# Nanobody swaps against baseplate assembly protein J

The target is baseplate assembly protein J from *Escherichia coli*. The site of interest spans one face of a helix, a neighbouring strand and the loop between them.

Target sequence: MERVADYIAGHTDPITGLIVGQPDGVNVTVFAPESKPVNPRIYISPKTAELKQAITHAINTMFFNEVTPGGALAPSRIIRAVAGVTGLDDFEVRFPTEIQRSENTELLTPGTIEWL

Starting nanobody: QVQLVETGGGLVQPGGSLRLSCTASGFNLFQKNMNWVRQAPGKGLEWLSGIGPVEGTTYYADSVKGRFTISRDNAKNTLYLQMNSLQPDDTAVYFCAKGRRVGDIYPGNLDFSIWGQGTQVTVSS

This is the structural model for those sequences.
Amino acid sequence: MERVADYIAGHTDPITGLIVGQPDGVNVTVFAPESKPVNPRIYISPKTAELKQAITHAINTMFFNEVTPGGALAPSRIIRAVAGVTGLDDFEVRFPTEIQRSENTELLTPGTIEWL
Amino acid sequence: QVQLVETGGGLVQPGGSLRLSCTASGFNLFQKNMNWVRQAPGKGLEWLSGIGPVEGTTYYADSVKGRFTISRDNAKNTLYLQMNSLQPDDTAVYFCAKGRRVGDIYPGNLDFSIWGQGTQVTVSS
């Protein structure tokens, strides 16, 4: 009976855990969409490490809060994130220029920013 | 090769309306803070209105609030100033201008990096 108690304790509920799948691996694999990175090309002035870090953070935060699997990303969302950073003299988001789209199995993710 | 070109000035009677246009070349004005400024004969520059990037929070000098409306058309890369209830004191050369700093849009800020050549507005009987 130790195996039954061990099975219940380790599986919590062997019927529930087996039938509904384990939260590990299976759920992550089933609901872990393929990353589809977006790599913005951004002109900024001044081109300082501090502004690059602030903009990267603002863009990453926007992706975390606003992007879902199968979703779309309008360029205006990246532009808004950049425009909100204090201390910029000038900027231009030169990519993306069109809505970025993903399939239901994909998630748009923040990729590498090309600083211009 | 960046440029701002104002159009739409002219002669109008008191109480009349006029819409100024400002077309940008060489940059995307939707991503910038954009402003209208005027200079009456023998006077200094007066900031009138500004619009911020993207969603475009609008700002107005007290002297024009309620009479003037700033707007833009992203597809045409064009800034507008709708001027209603014009009076002789509105006679001036009107300029559009790009703010030097993205986040520095507030009444009275005249620190601009790109200026148009201006368009004359004359309000007279």
């Amino acid at each position: 009976m130790e195996r039954v108690a061990d099975y219940i304790a380790g599986h919590t509920d062997p019927i529930t855990g087996l039938i509904v799948g384990q939260p590990d691996g299976v759920n992550v694999t089933v609901f872990a969409p393929e990353s589809k990175p977006v790599n913005p090309r951004i002109y900024i002035s001044p081109k300082t490490a501090e502004l690059k870090q602030a903009i990267t953070h603002a863009i990453n935060t926007m992706f975390f809060n606003e992007v879902t699997p199968g979703g779309a990303l309008a360029p205006s969302r990246i532009i808004r994130a950049v425009a909100g950073v204090t201390g910029l003299d000038d900027f231009e988001v030169r990519f993306p220029t069109e809505i970025q789209r993903s399939e239901n199995t994909e998630l748009l993710t923040p990729g590498t920013i090309e600083w211009l | 090769q960046v440029q701002l070109v104002e159009t739409g000035g002219g002669l109008v009677q008191p109480g009349g309306s006029l819409r100024l246009s400002c077309t940008a070349s060489g940059f995307n004005l939707f991503q910038k803070n954009m402003n209208w400024v005027r200079q009456a004969p023998g006077k200094g520059l007066e900031w009138l209105s500004g619009i911020g990037p993207v969603e475009g929070t609008t700002y107005y000098a007290d002297s024009v609030k309620g009479r003037f409306t700033i707007s833009r058309d992203n597809a045409k890369n064009t800034l507008y100033l709708q001027m209603n209830s014009l009076q002789p004191d509105d006679t001036a050369v009107y300029f559009c201008a790009k703010g030097r700093r993205v986040g520095d849009i507030y009444p009275g800020n005249l620190d601009f990096s790109i200026w148009g050549q201006g368009t004359q507005v004359t309000v007279s009987s």

All structures here are computed, and each effect reflects a model's assessment of the interface, not a measurement. Numbering runs sequentially along each chain rather than following an antibody scheme. Every swap is in the binder, and each mutant is compared with the parent sequence, the best design up to that point.

## N28->T + F30->Y + E55->Y

What happens when two CDR1 swaps accompany a tyrosine in CDR2?

Predicted affinity decreases, so the parent sequence stays. Binder E55 originally forms a salt bridge with target R80, while binder N28 and F30 graze target E92 and S76, respectively. Losing the charge pair may contribute, but the mutant cannot be placed reliably, leaving the cause open.

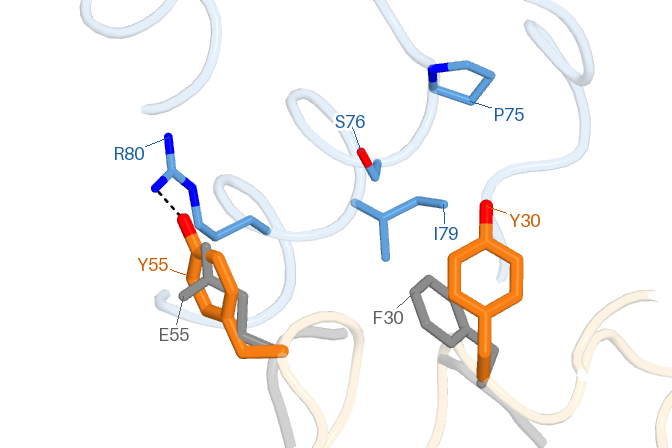
E55->Y and F30->Y, with old side chains gray and new ones orange, appear beside target S76, I79 and R80 in blue. These views use one predicted model apiece and draw its polar contacts as dashes; the description keeps to bonds found in a majority of the models.

## L29->I + F30->Y + P53->L + E55->Y

How do the same tyrosines fare alongside different swaps?

This set is predicted to stabilize the complex and becomes the parent sequence. Binder Y30 rests against S76 and I79 on the target helix, and L53 meets target F91, where proline met target A83. Binder Y55 lies against target R80 without the salt bridge. Binder I29, like the leucine before it, makes no lasting contact, and V54 loses target I79. Better packing is a plausible reason, though no swap is isolated here.

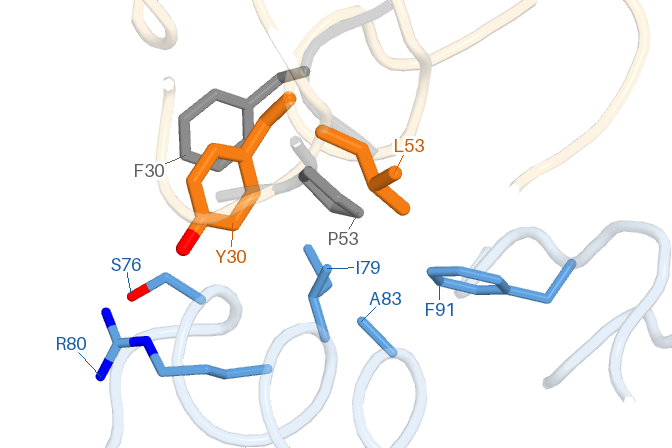
F30->Y and P53->L are shown with target S76, I79, A83 and F91.

## L53->P

What does restoring this CDR2 proline do?

Predicted affinity decreases sharply, and leucine is kept. The parent's L53 touches target F91, whereas the mutant has no dependable pose. Leucine's larger side chain or freer backbone may suit this version of the loop, although the starting design accommodated proline.

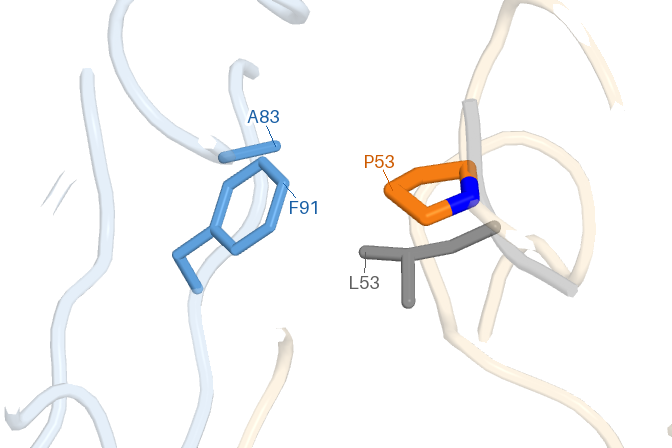
L53->P is shown with target A83 and F91.

## Y30->M + Q31->R + V102->Y

What follows from changing CDR1 and CDR3 together?

The swaps are predicted to destabilize the complex greatly and are dropped. In the parent sequence, Y30 lies on the target helix, Q31 hydrogen-bonds to the backbone of target V93, and V102 sits against target D89, D90 and F91. Arginine and tyrosine may be too bulky along this strand, but the mutant's placement is too uncertain to tell.

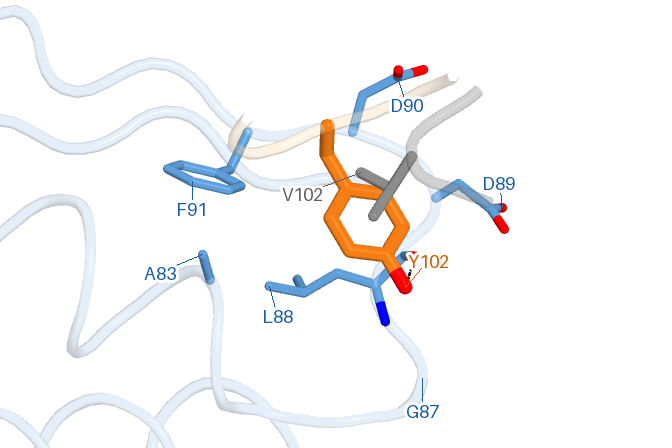
V102->Y appears with target A83, L88, D89, D90 and F91.

## F27->M + Y30->S + Q31->I

How does the complex respond to these CDR1 swaps?

Predicted affinity decreases steeply, leaving the parent sequence in place. Binder F27 only brushes target E92, but Y30 and Q31 both pack against target I79. No trustworthy pose emerges for the mutant. Serine offers less packing surface and isoleucine has no side-chain hydrogen bonding, so either could contribute.

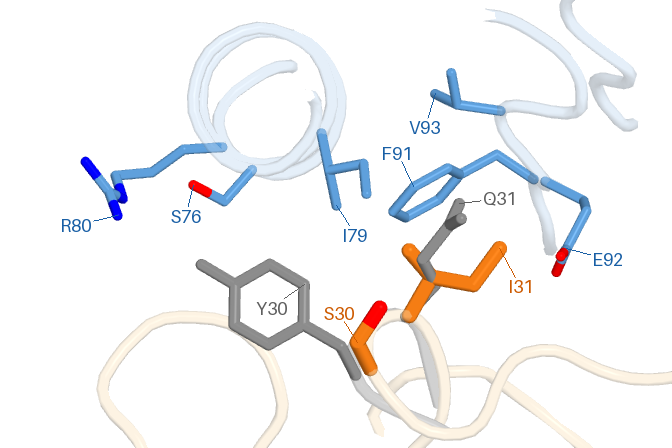
Q31->I and Y30->S are laid onto the parent's pose, beside target S76, I79, E92 and V93.

## N28->L + Y30->F + Q31->G + V102->I

What if CDR1 sheds polar groups while a CDR3 valine grows?

Strong destabilization is predicted, and nothing carries forward. In the parent sequence, the N28 backbone hydrogen-bonds to target E92, and Q31 reaches from target I79 to V93. Glycine has no side chain to fill that space, which is one possible cause. The mutant's own contacts cannot be assigned with confidence.

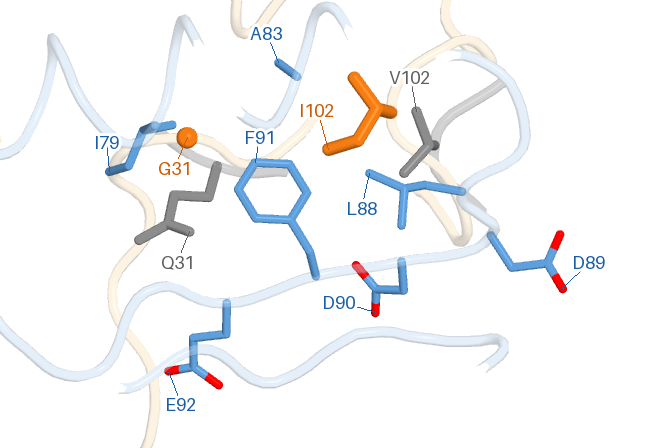
V102->I and Q31->G are drawn with target I79, L88, F91 and E92.

## G99->D

What does an aspartate do at this CDR3 position?

Predicted affinity increases, and D99 joins the parent sequence. Neither glycine nor aspartate touches the target consistently. Elsewhere, binder V54 regains target I79, while binder Q31 and L53 lose their packing with target F91. These contacts do not explain the gain, which may come from a change in loop shape.

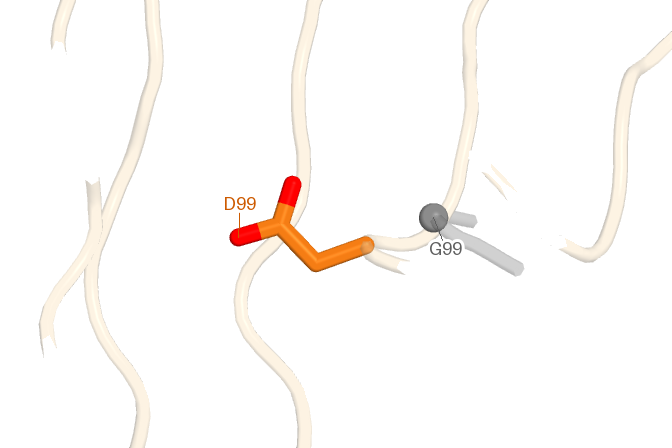
G99->D is shown with no target residue close enough to draw.

## F27->I + Y55->H + V102->S

What comes of a smaller side chain in each CDR?

The mutant is predicted to destabilize the complex markedly and is set aside. Binder I27 still skims target E92, and H55 retains tyrosine's packing and hydrogen bond with target R80. Binder V102, however, covers target A83, L88, D89, D90 and F91, while serine reaches only F91. A small polar group probably suits this partly hydrophobic patch poorly, though the swap is not tested alone.

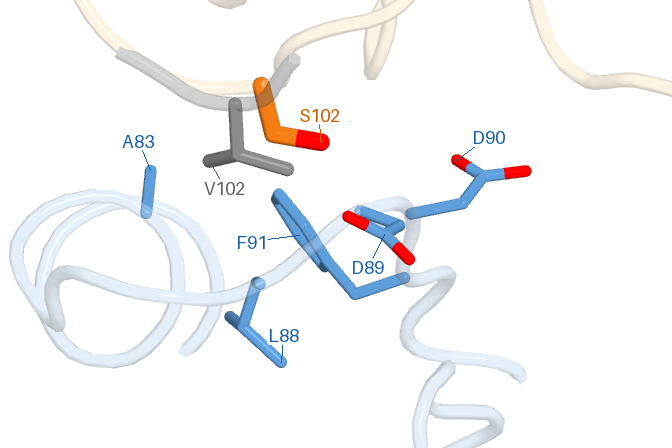
V102->S appears with target A83, L88, D89, D90 and F91.

## N28->T

How does this threonine behave on its own?

It is predicted to stabilize the complex and is adopted. Binder T28 keeps asparagine's backbone hydrogen bond to target E92 and adds a side-chain bond to it. A hydroxyl is a good donor to a carboxylate, which likely explains the gain. The same swap belonged to an earlier rejected set, so a group's result need not hold for each member.

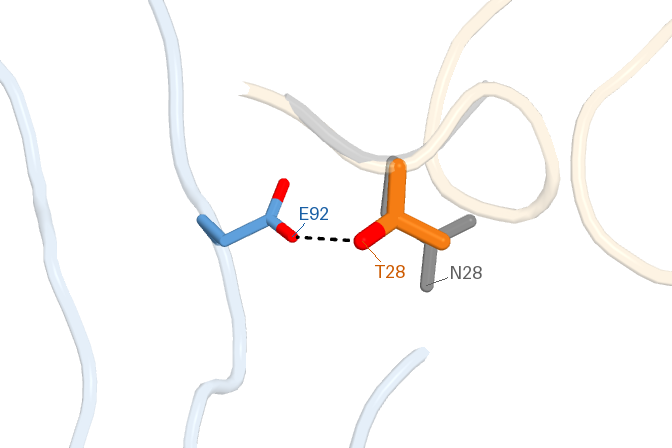
N28->T is shown beside target E92.

## L53->P + Y55->E + D99->A + Y106->S

What happens when CDR2 reverts and CDR3 takes two swaps?

A large decrease in predicted affinity follows, and the parent sequence stands. Binder P53 loses leucine's contact with target A83, and E55 trades tyrosine's packing and hydrogen bond for a salt bridge with target R80. Binder positions 99 and 106 have no stable contact before or after. Binder V102 also loses target A83, although it gains a backbone bond to target D89 and binder Q31 regains target F91. Reduced packing on the helix may outweigh those gains.

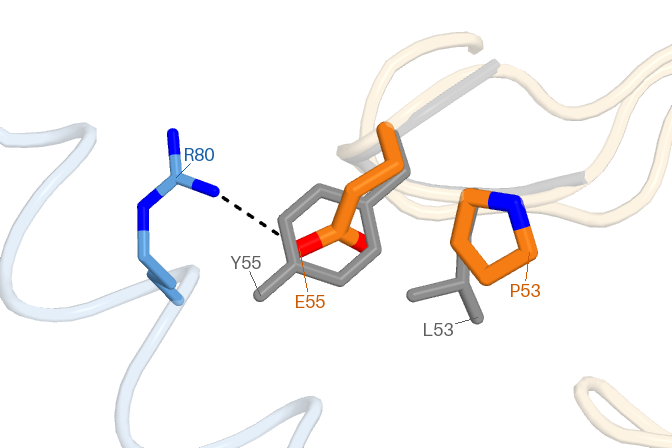
Y55->E and L53->P appear with target R80, with the old binder laid onto the new pose.

## Q31->L

What is the effect of replacing this glutamine with a similarly sized nonpolar residue?

Predicted affinity decreases greatly, so Q31 stays. It packs against target I79, E92 and V93 and hydrogen-bonds to the V93 backbone, while the leucine mutant finds no convincing pose. This lone swap suggests that the amide matters beyond simply filling space.

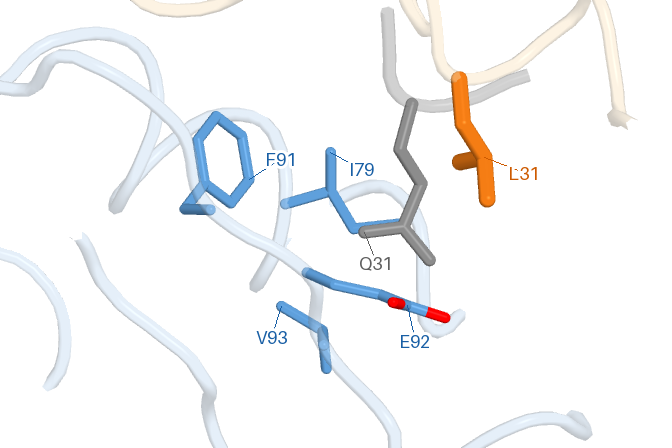
Q31->L is drawn with target I79, F91, E92 and V93.

## Q31->L + V54->S + V102->I

How does that leucine fare when two valines change too?

The combination is predicted to destabilize the complex severely and is discarded. The parent's V54 contacts target I79 and R80, and its V102 lies between the target's helix and strand. The mutant's arrangement is unresolved. Because Q31->L alone causes a large predicted loss, little can be concluded about either valine.

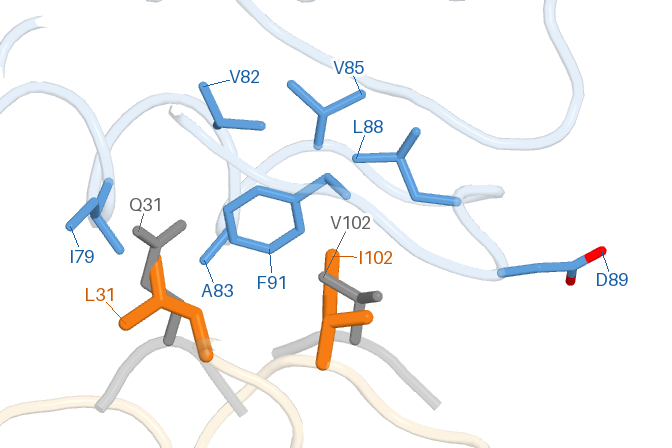
V102->I and Q31->L are shown with target I79, A83, L88 and F91.

## T28->S + K32->R + Y55->Q

What do two conservative CDR1 swaps and a CDR2 glutamine bring?

Predicted affinity increases, and all three enter the parent sequence. Binder R32 preserves lysine's salt bridges with target D90 and E92 and its bond to the target F91 backbone, and adds packing against E92. Binder V102 gains a backbone hydrogen bond with target L88. Meanwhile, binder S28 keeps only its backbone bond to E92, and Q55 scarcely reaches target R80. Arginine's broad, flat charged group may offset these losses, but its share is not isolated.

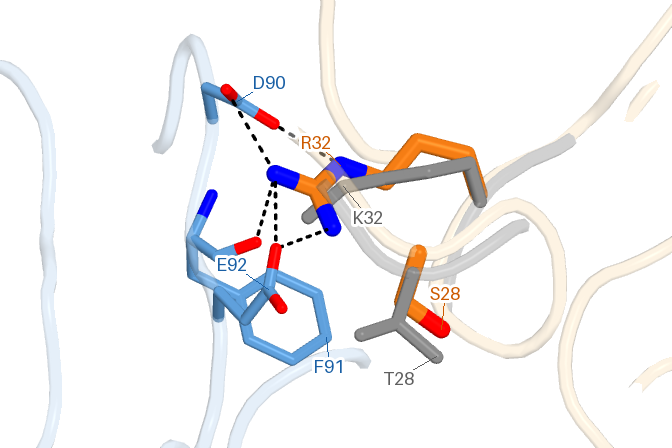
K32->R and T28->S appear with target D90, F91 and E92.

## S28->N + R32->K + Q55->E + I105->D

What if three starting residues return alongside a new aspartate?

Predicted affinity decreases substantially, so the parent sequence is retained. Binder K32 lacks arginine's contacts with target E92, and V102 loses its backbone bond to target L88. Binder N28 keeps the backbone bond to E92, E55 restores the salt bridge with target R80, and position 105 still makes no steady contact. A looser hold on the strand may be responsible, as may added negative charge facing an acidic site.

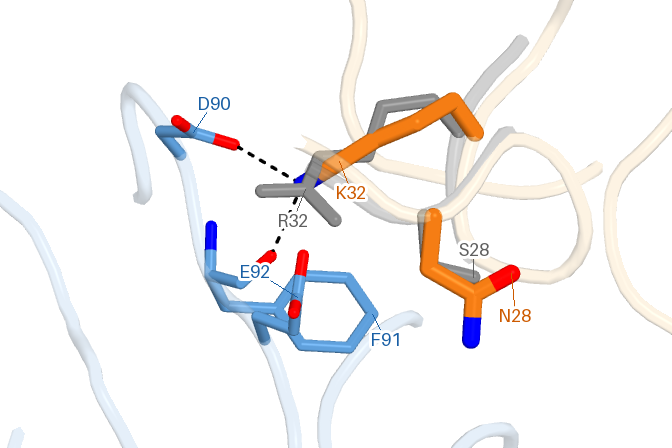
R32->K and S28->N are drawn with target D90, F91 and E92.

## R32->S

What results when serine replaces this arginine?

The swap is predicted to destabilize the complex strongly and is not kept. Binder S32 loses arginine's contacts with target D90, F91 and E92. The backbone bonds from binder S28 to target E92 and from binder V102 to target L88 also vanish, suggesting that a long, positive side chain here steadies the surrounding interface.

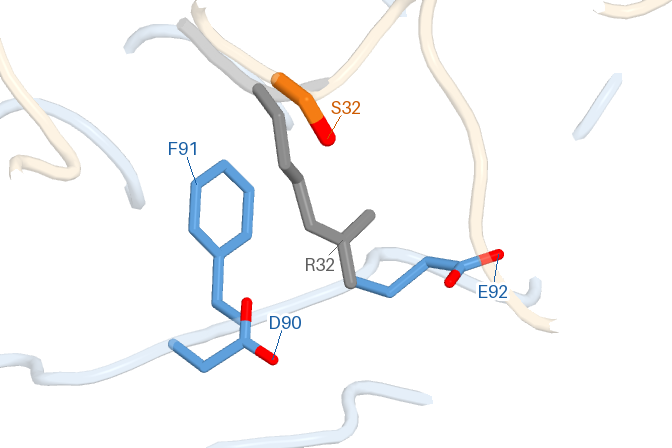
R32->S is shown with target D90, F91 and E92.

## The resulting design and the target's preferences

The best design overall carries N28->S + L29->I + F30->Y + K32->R + P53->L + E55->Q + G99->D. Its predicted affinity is far above that of the start, and its interface is modelled with confidence.

Final sequence: QVQLVETGGGLVQPGGSLRLSCTASGFSIYQRNMNWVRQAPGKGLEWLSGIGLVQGTTYYADSVKGRFTISRDNAKNTLYLQMNSLQPDDTAVYFCAKDRRVGDIYPGNLDFSIWGQGTQVTVSS

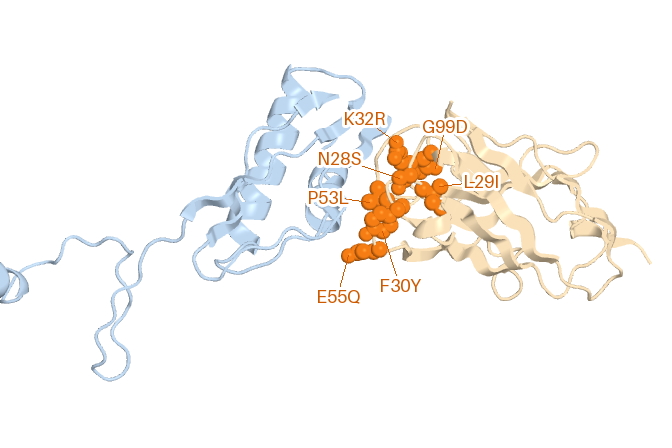
The whole complex shows the target in pale blue and the binder in pale orange, with side chains that differ from the start as orange spheres.

Along the target's acidic strand, the predictions favor positive charge and hydrogen bonds to the backbone. Binder R32 pairs with target D90 and E92, supported by binder K98 at target D90 and binder R101 at target D89. Binder Q31 supplies an amide for the target V93 backbone, and a small polar residue fits at binder position 28.

Against the target helix and loop, they favor hydrophobic packing: binder Y30 and V54 on target I79, binder L53 on target A83, and binder V102 among target A83, L88 and F91. A salt bridge to target R80 appears dispensable, while binder D99 helps without direct contact.

Single swaps argue against leucine at binder position 31, serine at 32 and proline at 53. Replacing V102 also looks unfavorable in the predictions, though that evidence comes only from combined swaps.